# A nanobody against an NTF2 family protein

A lysine sits on a loop of the target, a nuclear transport factor 2 family protein from Emcibacter, with acidic side chains of a nanobody binder gathered around it. Every structure and binding outcome here is predicted, and none is measured.

Target sequence: MTIMTDKNLTETLVALEHRLLEAGATACAATFAELLHDDFVEIGKSGRRFVKSDFPEALSGPAPAVSLSDPELRPVTDTLALLLYTTTVTGRDGHIASQARRSSLWQLTDGRWQMIFHQGTPAGIT

Starting binder: QVQLQESGGGLVQPGGSLRLSCTASESISSFDYLGWYRQISGKERELVARINTISGRIDYSDSVKGRFTITRDNTKNTVYLQMNSLKRGDTAVYYCNAEDFDPFRWPNIWGQGTQVTVSS

Modelled complex:
Amino acid sequence: MTIMTDKNLTETLVALEHRLLEAGATACAATFAELLHDDFVEIGKSGRRFVKSDFPEALSGPAPAVSLSDPELRPVTDTLALLLYTTTVTGRDGHIASQARRSSLWQLTDGRWQMIFHQGTPAGIT
Amino acid sequence: QVQLQESGGGLVQPGGSLRLSCTASESISSFDYLGWYRQISGKERELVARINTISGRIDYSDSVKGRFTITRDNTKNTVYLQMNSLKRGDTAVYYCNAEDFDPFRWPNIWGQGTQVTVSS
């Protein structure tokens, strides 16, 4: 068994978050099928609730640019980790369209990390 | 599912005014963009006016600047488009639009549209 440090695990989960960001931008069903747990739930920054079958959403225009900043890993168990971060969305007009604090709960199942929960909370522009 | 319902379209003479309303089935304060688009017959849908709800910035297309004003009333879940000094070239179907940007999905919601006809 390879022992992962907190730094290595943070980098691993941030890379998976970036894969999900790209999957949303390209409507890539295969990535969501791989990286979301079957029991996945998301509470969006608007307060709306989504489940795995809601992903991907069909594109209705060019995807906005999304950046991830300030990742902070909180290991819960050897198989469960909380990742905290901030997203900044730049809209089609080139200005910030939204900013939110994010929490993702990742579960290691059969040697694979899958997101089982995600929640966004609106943040002010800083 | 969020629904947007437009009203206020109709027939008006050049130089006249109309006020469009768009009422949402949920709070409009939760959306990132609120706006109006139009589709002139034979052309693609184009931006008319858009509010960035976080920054408060308002963008107007060049063709409507100084004549149209977008506003909102969060207590009524309603977005308005005041259209003054209307021209025959403003004849179009006008659509209300709302966008909610989440990182793994971003819904883009449209109303059914309301016809504005500028004719003498």
């Amino acid at each position: 068994m390879t022992i992962m440090t907190d730094k290595n695990l943070t980098e691993t989960l941030v890379a998976l978050e970036h894969r999900l960001l790209e999957a949303g931008a390209t409507a890539c069903a295969a990535t969501f099928a791989e990286l979301l747990h079957d029991d996945f739930v998301e509470i969006g920054k608007s307060g709306r609730r989504f489940v795995k079958s809601d992903f991907p959403e069909a594109l209705s225009g060019p995807a906005p640019a999304v950046s991830l900043s300030d990742p902070e890993l909180r290991p819960v168990t050897d198989t469960l980790a909380l990742l905290l971060y901030t997203t900044t969305v730049t809209g089609r007009d080139g200005h910030i369209a939204s900013q939110a604090r994010r929490s993702s709960l990742w579960q290691l199942t059969d040697g694979r990390w899958q997101m089982i929960f995600h929640q966004g909370t609106p943040a002010g522009i800083t | 599912q969020v629904q947007l319902q437009e009203s206020g379209g109709g027939l008006v003479q050049p130089g006249g005014s109309l006020r469009l309303s768009c009422t949402a089935s949920e709070s409009i304060s939760s959306f990132d963009y609120l706006g109006w688009y139009r589709q002139i017959s034979g052309k693609e849908r184009e931006l008319v006016a858009r509010i960035n709800t976080i920054s408060g910035r308002i963008d107007y297309s060049d063709s409507v600047k100084g004549r149209f004003t977008i506003t909102r009333d969060n207590t009524k879940n309603t977005v308005y488009l005041q259209m003054n000094s209307l021209k025959r070239g403003d004849t179009a179907v006008y659509y209300c639009n709302a966008e909610d940007f989440d990182p793994f999905r971003w819904p883009n919601i449209w109303g059914q549209g309301t016809q504005v006809t500028v004719s003498s």

Numbering runs sequentially along each chain, without an antibody scheme. Each step makes its swaps in the incumbent, the best binder so far, and is compared with it.

## The CDR3 tip and CDR1

Problem 1. Do Phe101Leu and Phe104Ile together tend to improve or spoil binding?

Solution. Neither, by prediction, so the starting binder stays. Leu101 keeps target Val89 but loses Pro64 and Ala97. Ile104 still occupies the hydrophobic pocket of target Leu20, Leu21, Phe32 and Phe55, without reaching Met115 or His118. The contacts do not explain why these losses are tolerated.

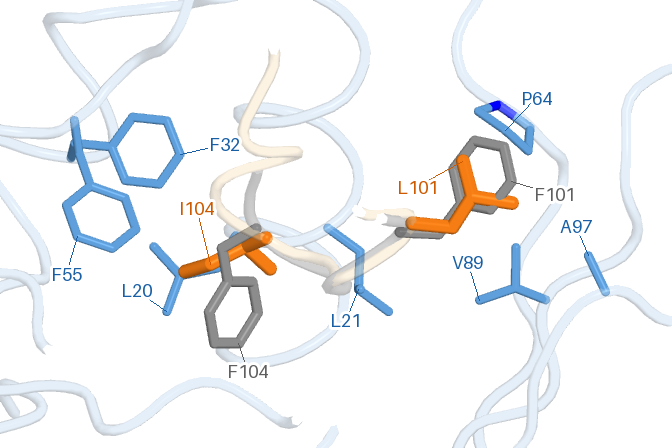
Phe101Leu and Phe104Ile near target Leu20, Phe55 and Val89, with old side chains gray, new ones orange and target residues blue. These views use one predicted model apiece and draw its polar contacts as dashes; the text counts only contacts that most of the models share.

Problem 2. If Asp102Glu goes into the binder, is the complex more or less stable?

Solution. More stable in the model, and this becomes the incumbent. Like the aspartate, Glu102 pairs with target Arg102 and bonds to the Lys45 backbone, despite the nearby negative Glu42. It adds a salt bridge to Lys45, hydrogen bonds to Ser46 and contact with Gly44. The extra methylene probably brings the carboxylate within better reach of this loop.

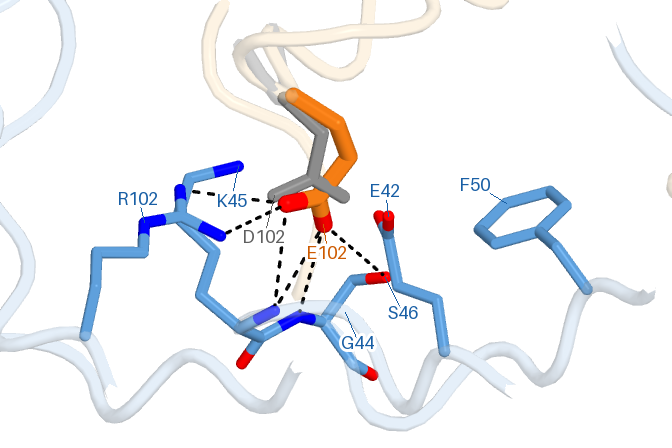
Asp102Glu among target Glu42, Gly44, Lys45, Ser46 and Arg102.

Problem 3. Is Tyr33Phe a gain or a loss for binding?

Solution. A predicted loss. The CDR1 ring still rests against target Ala97, but without its hydroxyl it gives up hydrogen bonds to Asp93 and the Arg92 backbone. That hydroxyl appears to fasten the binder to this loop.

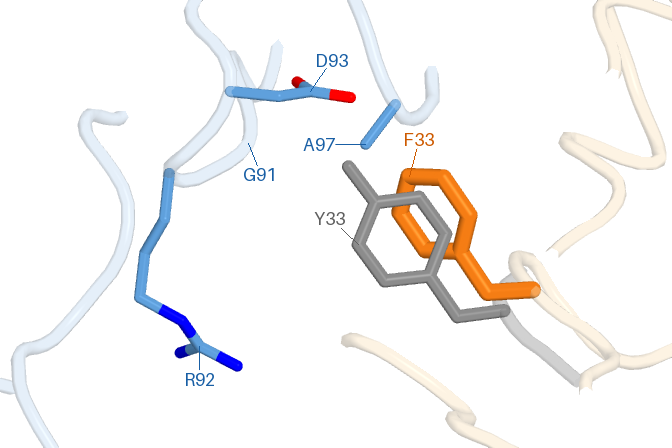
Tyr33Phe beside target Arg92, Asp93 and Ala97.

Problem 4. What would you expect Glu26Lys and Asp32Ile to do to binding strength?

Solution. Probably weaken it greatly, as no reliable bound arrangement emerges. In the incumbent, these CDR1 acids form salt bridges with target Arg48 and Lys45, respectively. Reversing one charge and erasing the other plausibly spoils the match to this basic patch, though their shares cannot be separated.

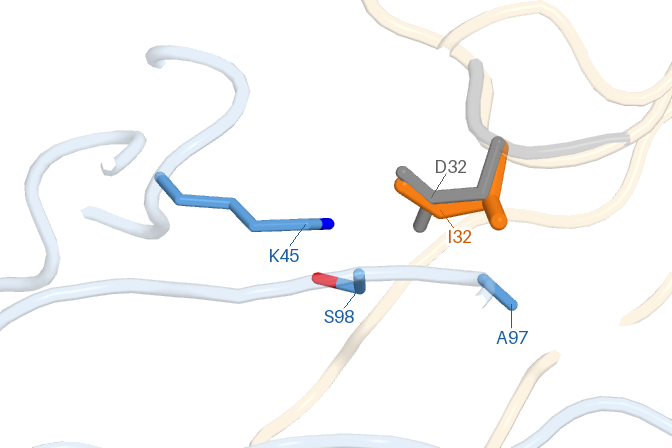
Asp32Ile, laid onto the earlier design's pose, near target Lys45, Ala97 and Ser98.

## The rim and the basic patch

Problem 5. What does Asn108Glu do to the binder's affinity?

Solution. Nothing meaningful; predicted affinity holds steady and Asn108 stays. The glutamate, late in CDR3, keeps the hydrogen bond to target Ser60 and adds a salt bridge to Arg92. Perhaps the new pairing only repays the cost of displacing water.

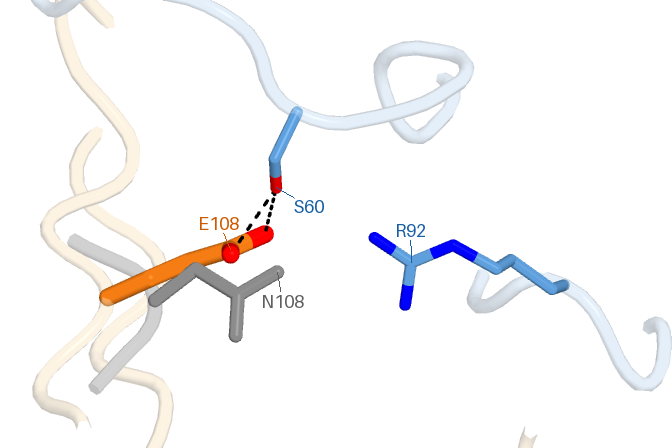
Asn108Glu with target Ser60 and Arg92.

Problem 6. State how Arg57Leu and Glu102Tyr alter the interaction.

Solution. The modelled interaction is greatly diminished, with no trustworthy placement of the binder. Leucine cannot reproduce the hydrogen bond from CDR2's Arg57 to target His95. Tyrosine puts a bulky neutral ring where Glu102 bridges target Lys45 and Arg102. Either swap, or both, could be responsible.

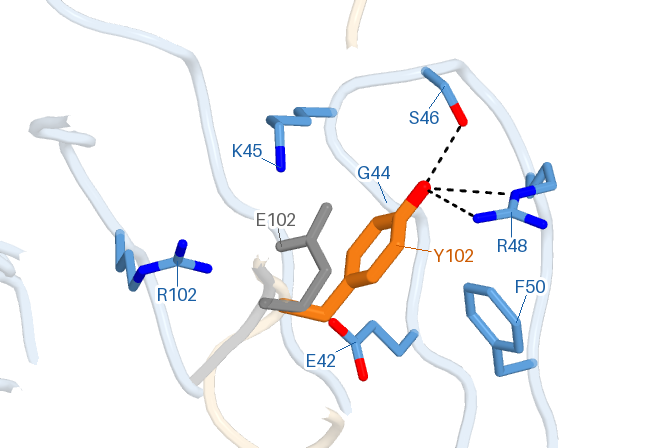
Glu102Tyr near target Glu42, Lys45, Ser46 and Arg102.

Problem 7. Does Asp100Tyr tend to improve or spoil binding?

Solution. It is predicted to spoil it. Asp100, in CDR3, forms salt bridges with target Lys45 and Arg48 and a hydrogen bond with Ser46. Tyrosine lies against Arg48 and hydrogen-bonds to it, but that seems a poor substitute for a negative charge between basic residues.

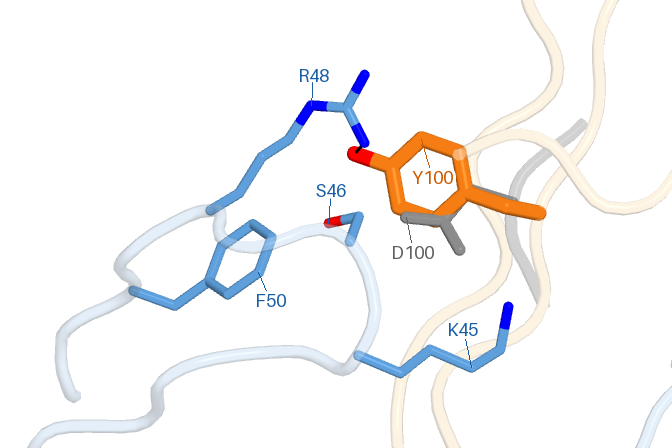
Asp100Tyr beside target Lys45, Ser46 and Arg48.

Problem 8. With Phe31Tyr and Phe104Leu, is the complex more or less stable?

Solution. Much less stable, by prediction. Tyr31, in CDR1, only grazes target Arg48, against which the phenylalanine rested. Leu104 loses target Leu21, Met115 and His118. Poorer pocket filling may contribute, but isoleucine was tolerated here in step 1, so size alone is no explanation and Tyr31 may matter too.

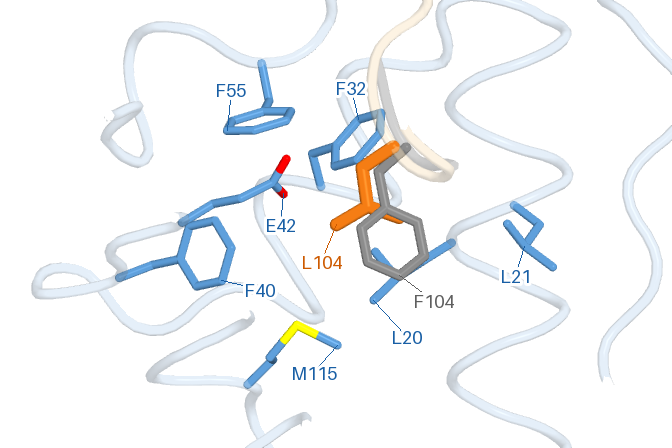
Phe104Leu among target Leu20, Leu21, Phe32, Phe55 and Met115.

Problem 9. Is Arg50Tyr a gain or a loss?

Solution. Neither one in the model, so Arg50 stays. The swap removes a positive CDR2 charge near target Arg92, and the tyrosine touches and hydrogen-bonds to Asp93. These contacts look helpful and leave the unchanged outcome unexplained.

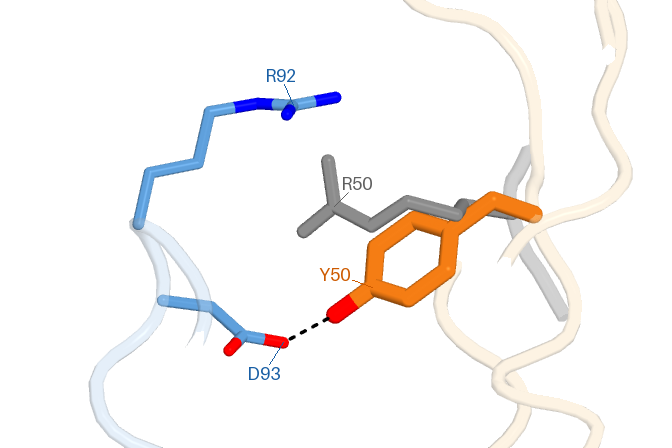
Arg50Tyr near target Arg92 and Asp93.

Problem 10. What would you expect Ser27Gly and Asp100Ser to do to binding strength?

Solution. Probably weaken it. Gly27 gives up only a faint CDR1 contact with target Arg48. Ser100 hydrogen-bonds to Lys45 but cannot form salt bridges, and binder Ser30 and Phe31 lose their hold on Arg48. Step 7 makes the missing charge the likelier cause, though glycine could also loosen CDR1.

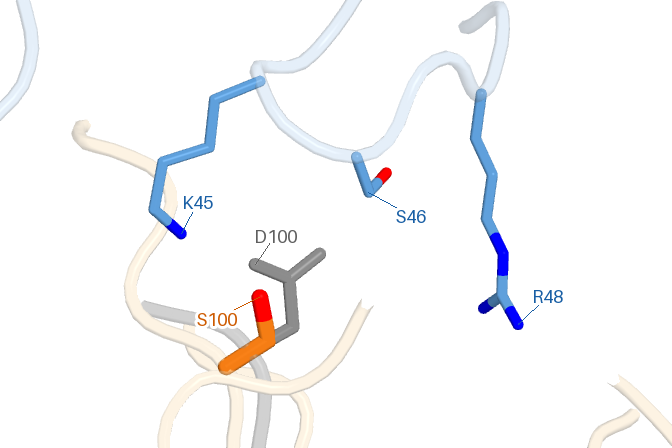
Asp100Ser with target Lys45, Ser46 and Arg48.

## CDR2 and the hydrophobic surfaces

Problem 11. What do Ser30Thr and Ile54Leu do to affinity?

Solution. They raise predicted affinity, and both enter the incumbent. Thr30, in CDR1, preserves the serine's contacts with target Ser46 and Arg48. Leu54, in CDR2, keeps Ala97 and Ile125 and adds Ser98. Its different branching may suit this strand better, but neither swap is tested alone.

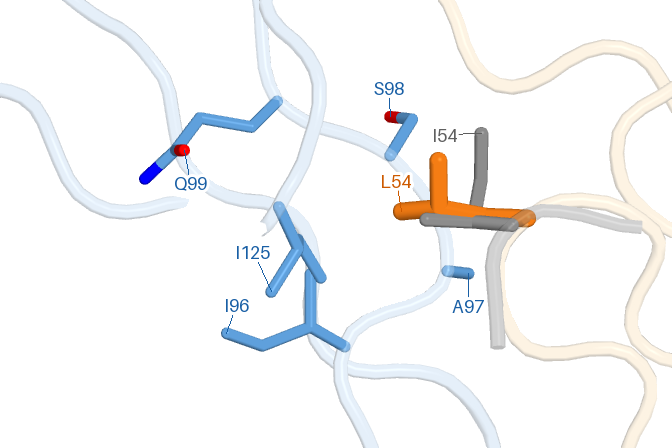
Ile54Leu beside target Ala97, Ser98 and Ile125.

Problem 12. State how Glu99Leu and Trp106Arg alter the interaction.

Solution. The computed interaction is diminished. Leu99 forfeits a CDR3 salt bridge with target Arg92. Trp106 covered target Gly24, Ala25, Leu59, Ala63 and Pro64; arginine keeps only Pro64 of these, while gaining backbone hydrogen bonds along that loop. The new bonds apparently cannot offset the combined losses.

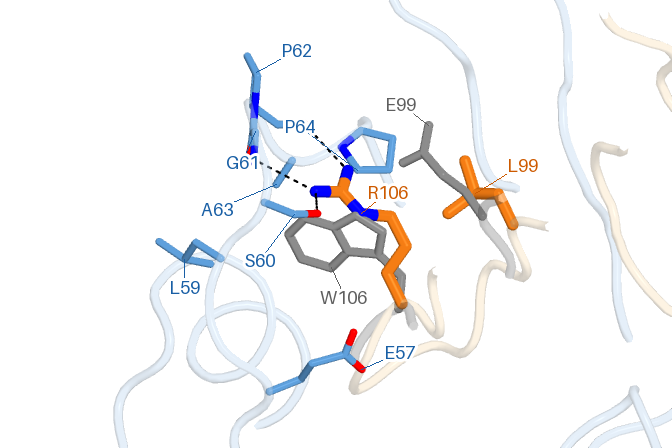
Glu99Leu and Trp106Arg, with the target loop from Glu57 to Pro64.

Problem 13. Do Tyr33Glu and Phe104Trp tend to improve or spoil binding?

Solution. They spoil it in the prediction. Glu33 loses the hydrogen bonds to target Arg92 and Asp93 and scarcely reaches Ala97. Trp104 keeps most pocket contacts but loses Leu21. Step 3 suggests that losing the tyrosine could be enough, leaving tryptophan's own effect uncertain.

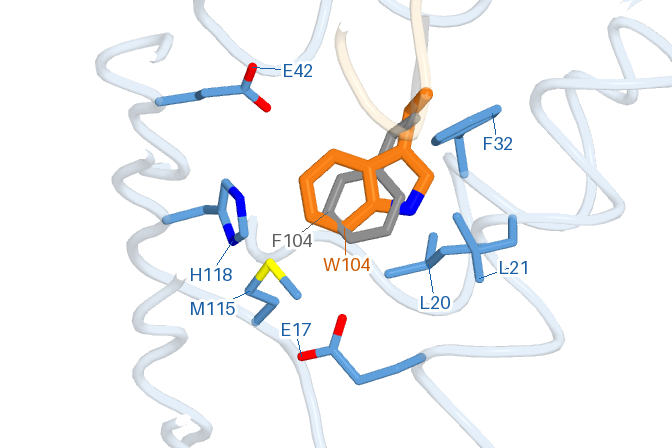
Phe104Trp among target Leu20, Leu21, Phe32, Met115 and His118.

Problem 14. If Phe101Leu and Pro103Ala go in, is the complex more or less stable?

Solution. More stable as modelled, and both join the incumbent. Leu101 keeps target Val89, releases Pro64 and Ala97, and trades a backbone hydrogen bond with Lys45 for one with Ser98. Ala103 only brushes target Arg102, where proline sat snugly, while binder Tyr33 gains contact with Gly91 and Asp93. Smaller residues and a freer backbone may let CDR3 settle better. Phe101Leu also appeared in the neutral step 1, so the credit stays with the pair.

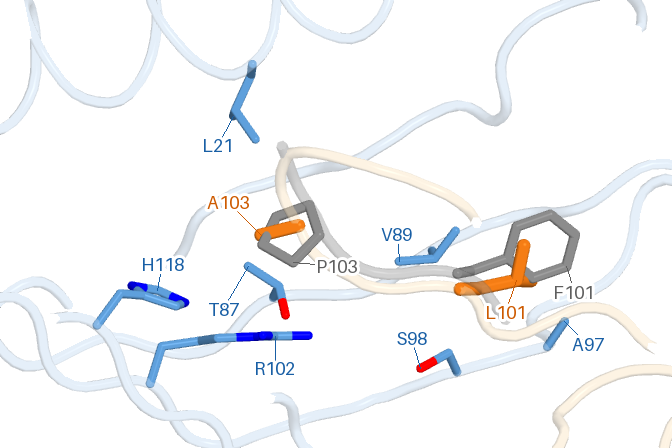
Phe101Leu and Pro103Ala near target Val89, Ala97, Ser98 and Arg102.

## Around target Arg92 and Arg48

Problem 15. Is Glu99Gln a gain or a loss?

Solution. A computed loss. Glutamine has nearly the same shape, yet makes no lasting contact with target Arg92, and binder Tyr33 also slips from Gly91 and Arg92. The charge seems to hold this loop in place, consistent with step 12.

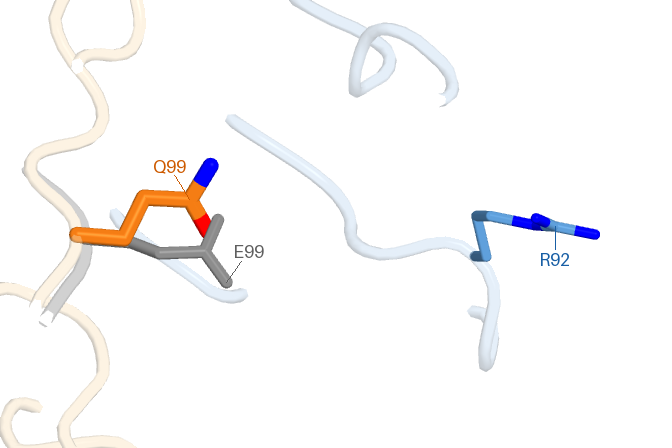
Glu99Gln beside target Arg92.

Problem 16. What would you expect Arg57His and Glu99Gln to do to binding strength?

Solution. Probably weaken it. His57 touches target Asp93 and His95 but lacks arginine's hydrogen bond to His95, and Gln99 again loses Arg92. Since Glu99Gln is unfavorable alone, this shows only that histidine does not rescue it.

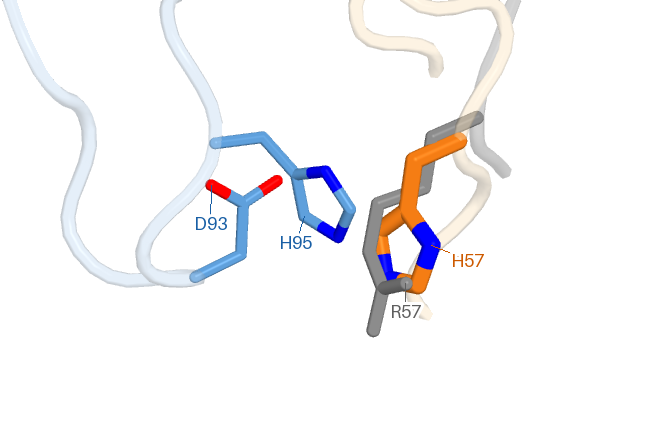
Arg57His near target Asp93 and His95.

Problem 17. What does Asn52Leu do to affinity?

Solution. It lowers predicted affinity. Asn52, in CDR2, hydrogen-bonds to target Asp93 and the Ile96 backbone. Leucine is similar in size and still touches Ala97, but can make neither bond, so this spot appears to need a polar group.

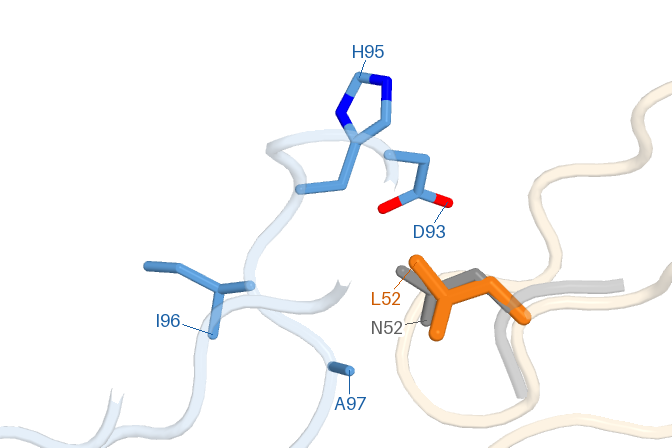
Asn52Leu with target Asp93, Ile96 and Ala97.

Problem 18. State how Thr53Ile and Asp100Ile alter the interaction.

Solution. The predicted interaction is greatly diminished. Position 53, in CDR2, has no persistent target contact before or after. Ile100 leans on target Arg48 but loses the salt bridges and the bond to Ser46. As in steps 7 and 10, the missing charge is the main suspect, though Ile53 could act indirectly.

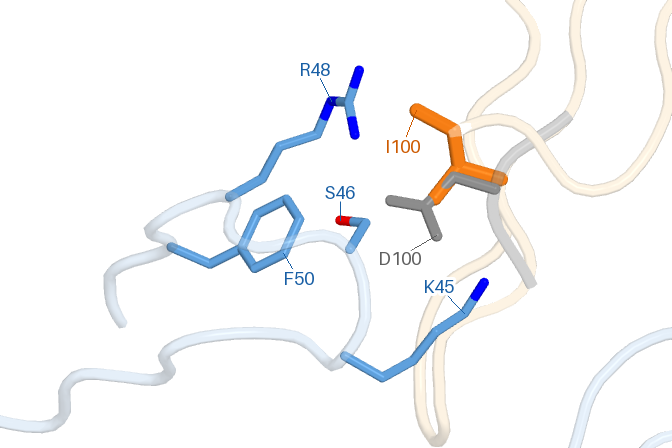
Asp100Ile near target Lys45, Ser46 and Arg48.

## The whole interface

The best design comes from step 14 and carries Ser30Thr, Ile54Leu, Phe101Leu, Asp102Glu and Pro103Ala. It is predicted to bind far better than the starting nanobody, with a confidently modelled interface.

Final binder: QVQLQESGGGLVQPGGSLRLSCTASESISTFDYLGWYRQISGKERELVARINTLSGRIDYSDSVKGRFTITRDNTKNTVYLQMNSLKRGDTAVYYCNAEDLEAFRWPNIWGQGTQVTVSS

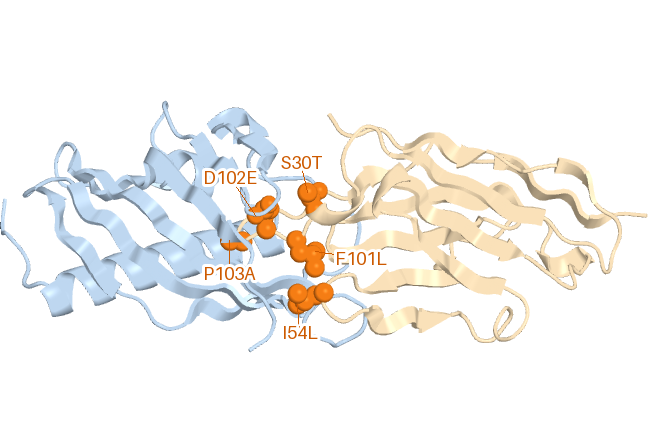
The final complex, with the target pale blue, the binder pale orange and side chains that differ from the start as orange spheres.

The predictions favor acids facing the target's Lys45, Arg48 and Arg102: aspartate at binder position 100, glutamate at 102 and, on evidence from a paired swap, Glu26 and Asp32. At the target's Arg92 and Asp93 loop, they favor binder Glu99 for its charge, Tyr33 for its hydroxyl and Asn52 for its amide.

The best model fills the hydrophobic pocket with binder Phe104 and covers the surface around target Pro64 with Trp106, although neither is varied alone. Thr30 with Leu54, and Leu101 with Ala103, are favored as pairs.

The changes to avoid, on these predictions, are those that neutralize the binder's paired acids or strip the hydrogen-bonding groups from positions 33 and 52. Extra polar contacts from positions 50 and 108 bring no predicted benefit.